# Designing a minibinder against a bacterial DUF3343 domain-containing protein

How can a small protein cover a greasy patch that is bordered by charges and hydroxyl groups? Nonpolar side chains gain from leaving water, but polar groups pay for burial unless they find new partners. This site on a bacterial DUF3343 domain-containing protein presents both kinds, spread over helix, strands and loops.

The target sequence is: MSGSPYAVVLVPSTSHAIRGERALNMAGITSKLIPVPRTISSECGVCLRIAHHDREAVKKALNEARVPIHRIVDV

The starting binder, 80 residues long, is: SNGPTQFHELAVRDGATSEQAGDMLVRIIEILEKAKGPSIITVFIRPGHRFDPKVRKSLRQIEEHFNVKVIVRPESEYKQ

Here is the predicted structure of the unmutated complex.
Amino acid sequence: MSGSPYAVVLVPSTSHAIRGERALNMAGITSKLIPVPRTISSECGVCLRIAHHDREAVKKALNEARVPIHRIVDV
Amino acid sequence: SNGPTQFHELAVRDGATSEQAGDMLVRIIEILEKAKGPSIITVFIRPGHRFDPKVRKSLRQIEEHFNVKVIVRPESEYKQ
Repeated sequence: MSGSPYAVVLVPSTSHAIRGERALNMAGITSKLIPVPRTISSECGVCLRIAHHDREAVKKALNEARVPIHRIVDV
Repeated sequence: SNGPTQFHELAVRDGATSEQAGDMLVRIIEILEKAKGPSIITVFIRPGHRFDPKVRKSLRQIEEHFNVKVIVRPESEYKQ
């Protein structure tokens, strides 16, 4: 099991990540834009770091904002 | 905006590598999210270096979202 309290949300583009961060902020959910960790992808990109326990709330908020999610990965 | 124009400069030595490009994109977004007025972002890169197409697309998305210009210049022009 992961030893970290965080997960990362992978999205299709930088535009989606920025929109996602805004949507989570408006929903009162803490998040942070970070570079996609190299252990997950060798491609350049940005993603959203969230608290692991917020996973379901994040899915709901991003869906309502029409921000597609590729994956949510525990870190 | 009612505030003075803010100027931000970043030096990115290896902007073609995915790691350095990701750090740059996040840093630019963070600066622009905290800005209190119009902003100009200048990124200094190694001469002859080119961002790959995905990074260039991400920079355009940032420019459109924040209504700013991101200027790319050779590192040799970076302030001393």

Every structure and outcome here is a computational prediction, and none comes from an experiment. Each trial mutates the parent sequence, meaning the best design so far, and is compared with it. All mutations are in the binder.

1. What happens when V26→I, Q61→L and H65→W are made together? The variant scores far below the parent sequence. In the parent, V26 on the binder's first helix lies against target L33, I34, P35 and V46. On the second helix, Q61 hydrogen bonds to the backbone of target T14 and S15, and H65 meets target I18. The mutant cannot be placed reliably on the target, and no single mutation can be blamed.

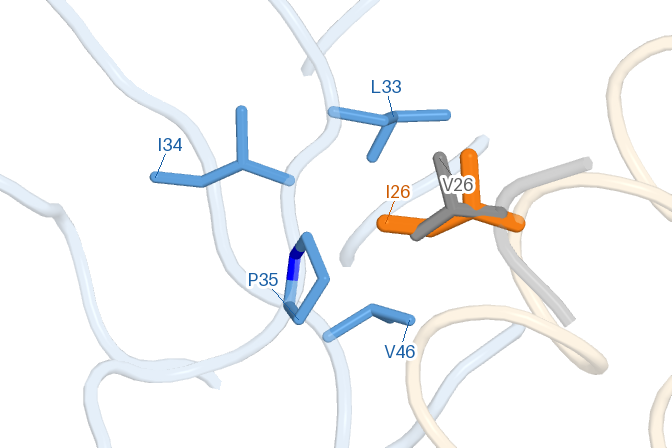
V26→I is shown near target L33, I34, P35 and V46, with the old side chain gray, the new one orange and target residues blue. In every panel, a dashed line is a polar contact in that particular model; some don't hold up in repeat predictions, and the text doesn't count them.

2. What does V26→I do alone? It is predicted to bind worse. Isoleucine reaches the same target residues as valine, and binder L25 gains contact with target V46, but binder S18 and A21 part from target C44, and S18 loses its hydrogen bond to the backbone of target S42. The extra carbon may nudge the start of the helix away.

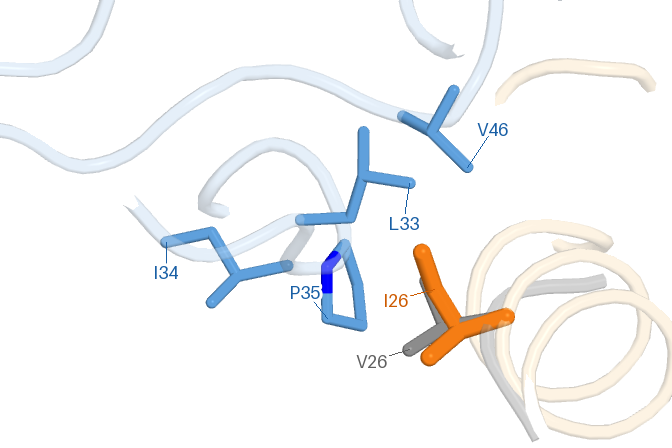
V26→I is shown with target L33, I34, P35 and V46.

3. How does S18→N, at the start of the first helix, compare? It scores about level with the parent sequence, which is retained. Asparagine gives up serine's hydrogen bond to target R38, but keeps the one to the backbone of target S42 and rests against target S42, E43 and C44. The bond to R38 appears replaceable.

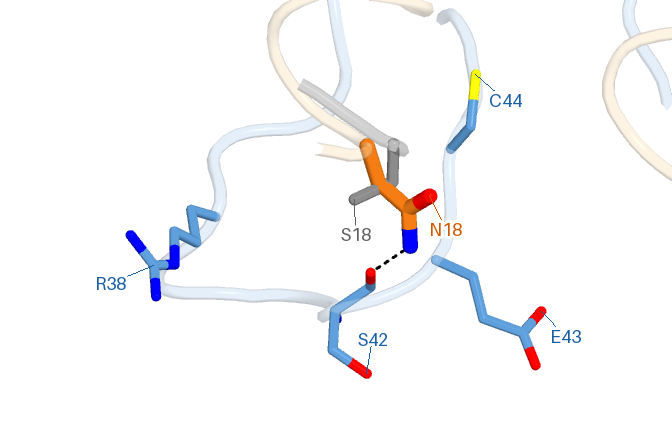
S18→N is shown with target R38, S42, E43 and C44.

4. What follows from G22→W, one turn along that helix? The mutation is predicted to destabilize the complex. Glycine only grazes target P35, C44, G45 and V46, whereas tryptophan presses against them. Meanwhile, binder S18 and A21 lose the same contacts as in trial 2, suggesting that the ring acts as a wedge where the helix needs to lie close.

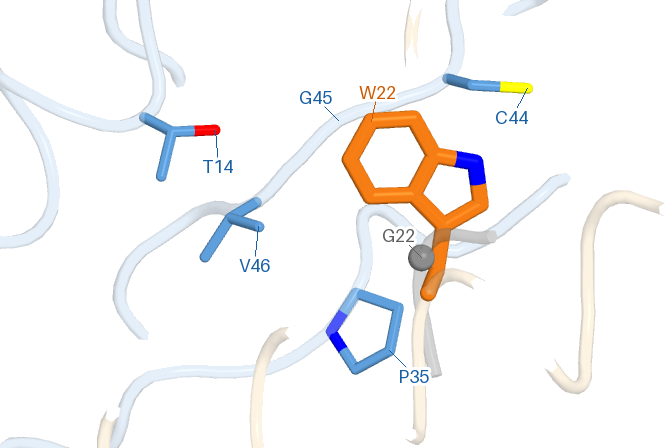
G22→W is shown with target T14, P35, C44, G45 and V46.

5. How does the first helix respond to I29→P? Predicted binding is far worse. Isoleucine bridges target I18 and L33, and with proline no dependable bound arrangement emerges. Proline lacks the backbone NH needed for helical hydrogen bonding, so it probably distorts the helix as well as removing a hydrophobic contact.

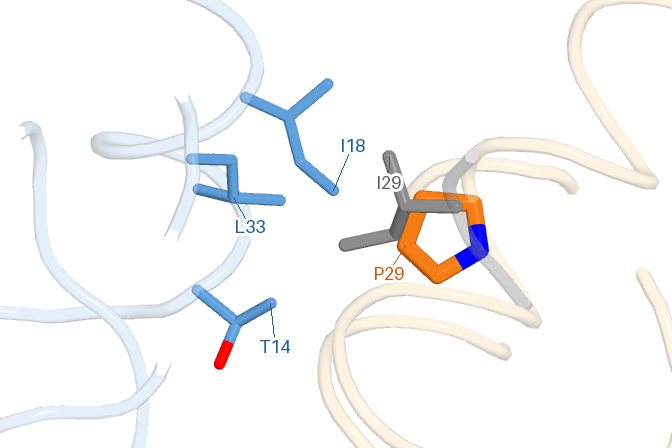
I29→P is shown with target T14, I18 and L33.

6. What about L25→D, on the same helical face? It scores far below the parent sequence. Leucine makes only glancing contact with target T14, C44 and V46, yet the aspartate variant finds no convincing position on the target. A likely reason is the cost of burying a charge in largely nonpolar surroundings, which could also upset the binder's own fold.

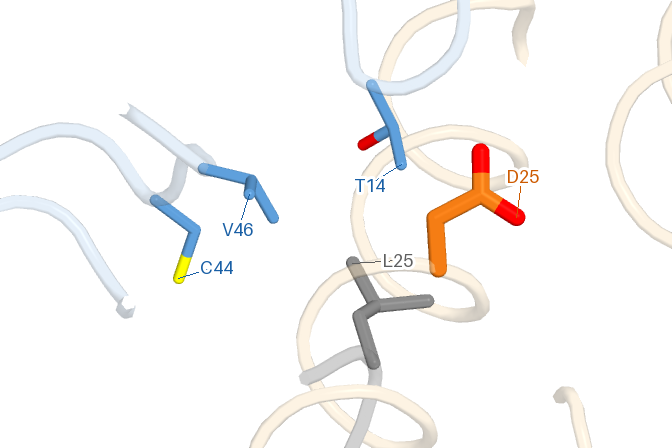
L25→D is shown with target T14, C44 and V46.

7. What is the effect of D23→Y, also in the first helix? It is predicted to stabilize the complex and joins the parent sequence. Aspartate scarcely reaches target P35, while tyrosine lies against it. Aromatic rings often pair well with proline, but this mutation also removes a negative charge, and either change could be responsible.

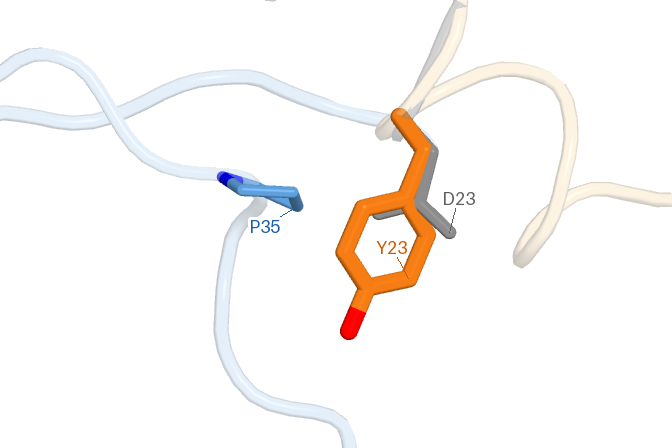
D23→Y is shown with target P35.

8. How does a smaller side chain, V26→A, fare? This variant is inferior by the score. Alanine keeps contact with target I34 but loses target L33, P35 and V46. Since the larger isoleucine also scores below valine, the pocket seems to select for size as well as hydrophobicity.

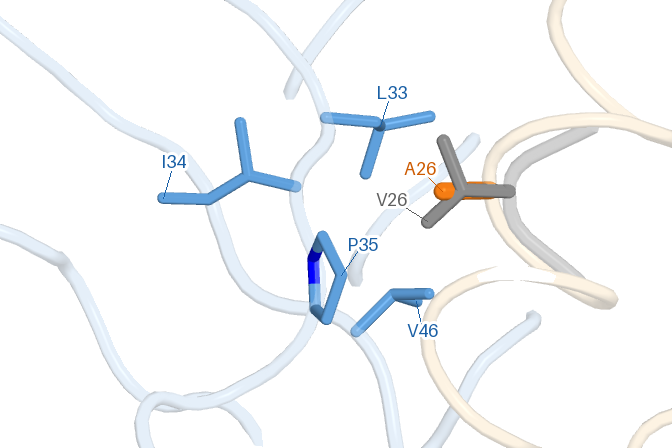
V26→A is shown with target L33, I34, P35 and V46.

9. What does F66→L do in the loop after the second helix? It is predicted to destabilize the complex greatly. Both side chains touch target I18, and binder H65 even gains a hydrogen bond to target S15 and contact with target R19. These contacts do not explain the result, though the phenyl ring may support the binder's own packing.

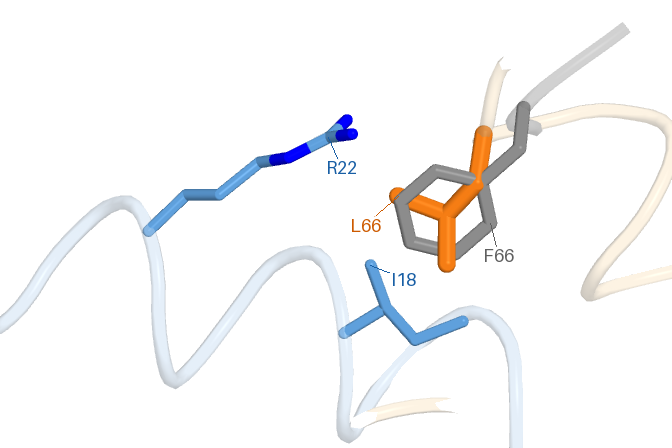
F66→L is shown with target I18 and R22.

10. What happens if the new tyrosine is exchanged through Y23→N? Predicted binding is essentially unchanged, and Y23 stays. Asparagine only brushes target P35, much as aspartate does, yet it matches tyrosine by the score. The gain in trial 7 may therefore owe more to removing aspartate than to adding a ring.

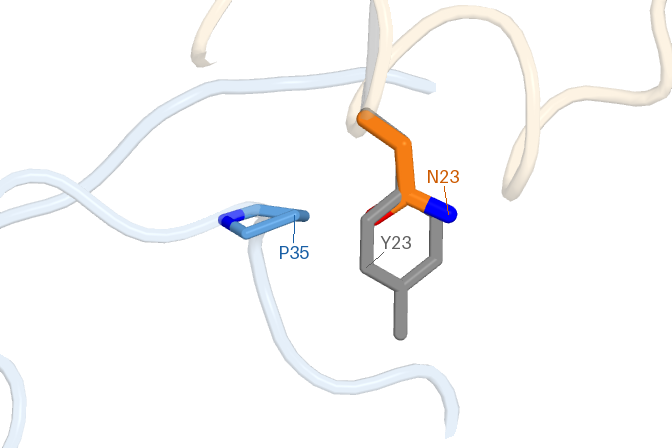
Y23→N is shown with target P35.

11. How does E33→D, late in the first helix, turn out? It is predicted to bind worse. Either acid sits near the negative charge of target E21, so shortening the side chain leaves that repulsion in place, and binder S18 gains a contact with target E43. Aspartate's weaker tendency to form helices offers a more plausible explanation than these contacts do.

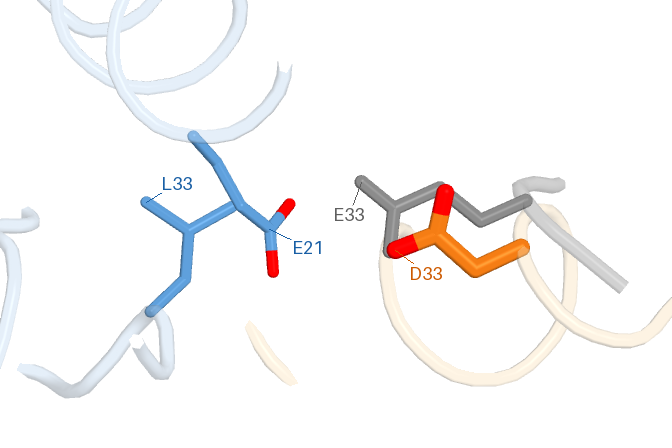
E33→D is shown with target E21 and L33.

12. What comes of combining V55→I and I62→V, in the second helix, with F66→L? The combination is far inferior by the score. Binder position 55 loses target C44, position 62 now only skims target T14 and I18, and position 66 still touches I18. Binder H65 gains a hydrogen bond to target S15, but binder S18 loses its bond to target S42 and binder E30 its salt bridge with target K32. Because F66→L is very costly alone, the other mutations cannot be judged separately.

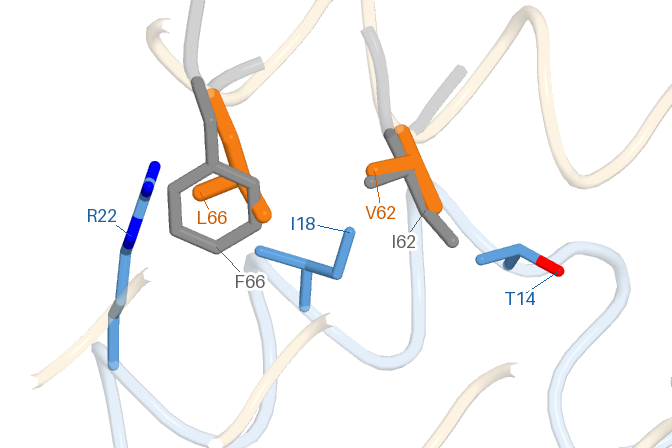
I62→V and F66→L are shown with target T14, I18 and R22.

13. What does R46→N do in a loop of the binder? It scores far above the parent sequence and is carried forward. Neither residue has a lasting contact with the target, but binder T17, S18 and E19 gain contacts with target R38, E43 and P35, respectively. The effect seems indirect, perhaps arising from loop shape or the loss of a positive charge.

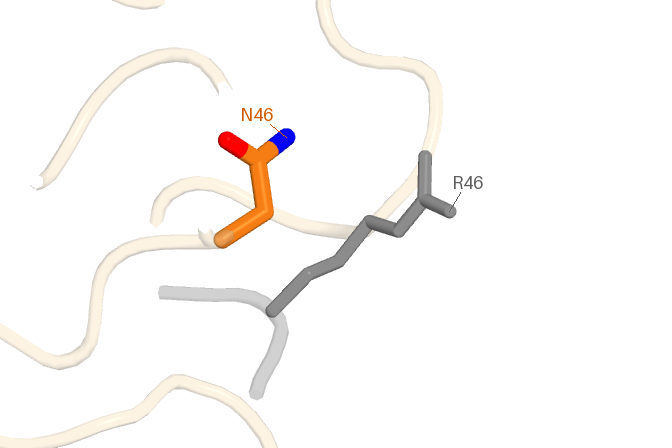
R46→N is shown with the old binder laid onto the new pose and no target residue close enough to draw.

14. How does E30→W in the first helix affect the complex? It is predicted to stabilize it, and W30 enters the parent sequence. Glutamate's salt bridge with target K32 gives way to tryptophan resting against that lysine. Binder E19 shifts from target P35 to P37, and binder A21 and F51 gain target C44 and E43, respectively, while binder S18 loses its bond to target S42 and binder V55 leaves C44. Covering lysine's hydrocarbon stem may be worth more than an exposed ion pair.

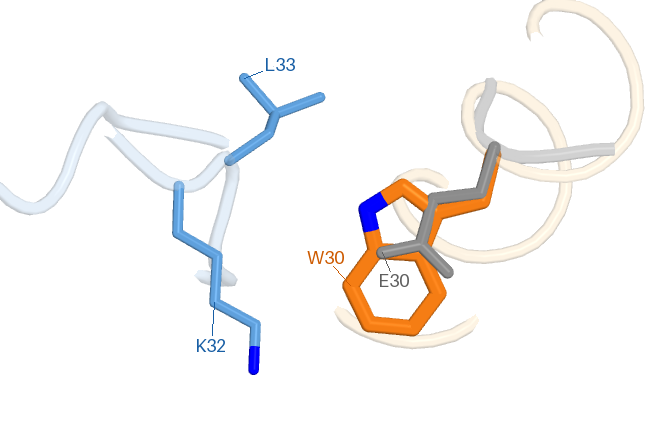
E30→W is shown with target K32 and L33.

15. What happens when Y23→D restores the starting residue in this new setting? The variant is predicted to bind worse. Contact with target P35 fades, binder A21 loses target C44, and binder F51 loses target E43 and C44. Together with trials 7 and 10, this suggests that a neutral residue suits position 23 better than aspartate.

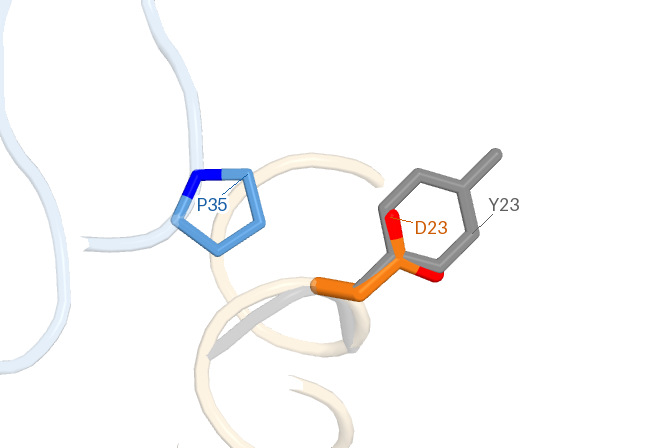
Y23→D is shown with target P35.

16. What is the joint effect of P53→R in the second helix, V70→F in a strand and E75→L in a loop? The result is superior by the score, and all three are kept. None of these positions holds a consistent contact with the target, before or after. Binder S18 and Q61 gain contacts with target S42 and T14, respectively, and binder H65 hydrogen bonds to target S15, while binder Y23 leaves target P35. An adjustment within the binder is plausible, but no one mutation can take the credit.

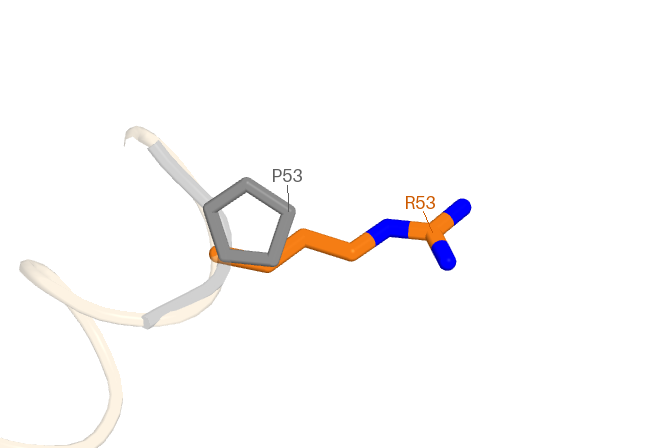
P53→R is shown with no target residue close enough to draw.

17. How does T17→W fare in the loop before the first helix? It scores far below the parent sequence. Threonine lightly touches target R38, whereas tryptophan finds no regular partner. Binder W30 gains a hydrogen bond to the backbone of target L33, but binder S18 loses target S42, E43 and C44. The bulky ring probably displaces this end of the helix.

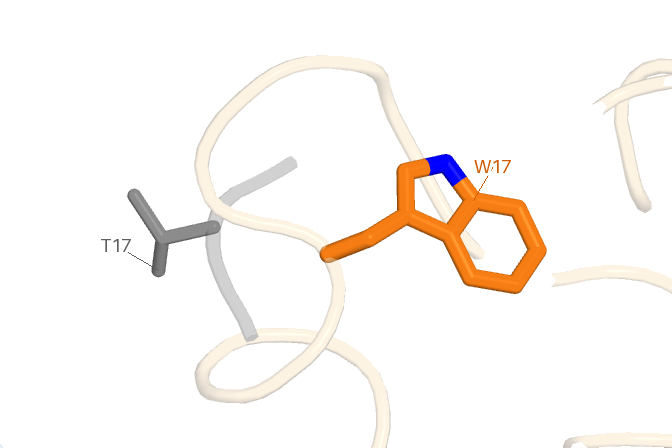
T17→W is shown with the old binder laid onto the new pose and no target residue close enough to draw.

18. What does K79→R do near the binder's C terminus? The score hardly moves, and the parent sequence stands. Both residues are positive and neither engages the target persistently. Binder E19 and Y23 regain contact with target P35, a reminder that added contacts need not improve predicted binding.

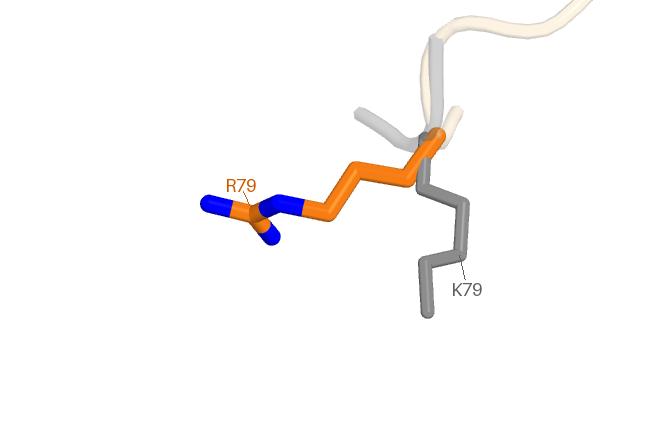
K79→R is shown with no target residue close enough to draw.

19. How does E19→D, early in the first helix, compare? It is predicted to bind about as well, and E19 stays. Glutamate lies against target P37 and R38, forming a salt bridge with R38 and a hydrogen bond to its backbone. Aspartate keeps only simple contact with R38, but binder S18 gains a hydrogen bond to the backbone of target S41 and binder Y23 returns to target P35. These gains may offset the losses.

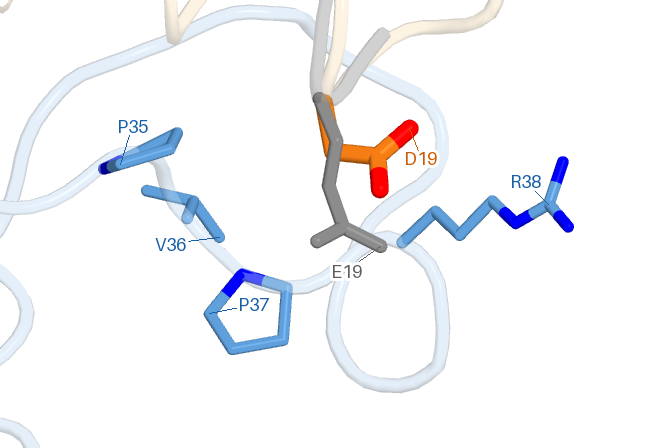
E19→D is shown with target P35, V36, P37 and R38.

The best design overall carries D23→Y, E30→W, R46→N, P53→R, V70→F and E75→L. It scores far above the starting binder, and its interface is predicted with confidence.

Its sequence is: SNGPTQFHELAVRDGATSEQAGYMLVRIIWILEKAKGPSIITVFINPGHRFDRKVRKSLRQIEEHFNVKFIVRPLSEYKQ

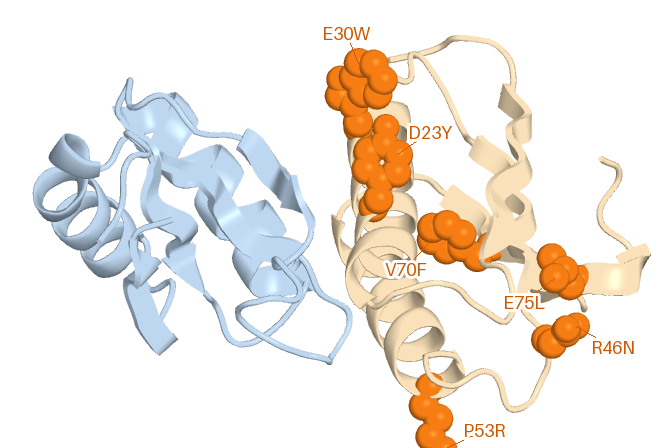
The whole final complex is shown with the target pale blue, the binder pale orange and the side chains that differ from the start as orange spheres.

What does this target want from a binder? The predictions favor a closely fitted hydrophobic center. Binder L25, V26 and I29 cover target I18, L33, I34, P35 and V46, with valine preferred at position 26 over both a larger and a smaller side chain. Beside them, phenylalanine is strongly preferred to leucine at binder position 66. On the second helix, the polar S58, Q61 and H65 supply hydrogen bonds to target T14 and S15, and I62 adds nonpolar contact, although none of these is tested alone.

The predictions also favor keeping the start of the first helix close to the target loop from R38 to C44. That means compact side chains at binder positions 17, 18, 21 and 22, with either acid tolerated at position 19. Further along, a neutral residue is preferred at position 23 and tryptophan over glutamate at position 30. Away from the interface, binder N46 and the combination of R53, F70 and L75 are favored, probably through indirect effects.

The changes to avoid, by these predictions, are tryptophan at binder position 17 or 22, aspartate at 23, 25 or 33, proline at 29, and resizing V26 or trimming F66.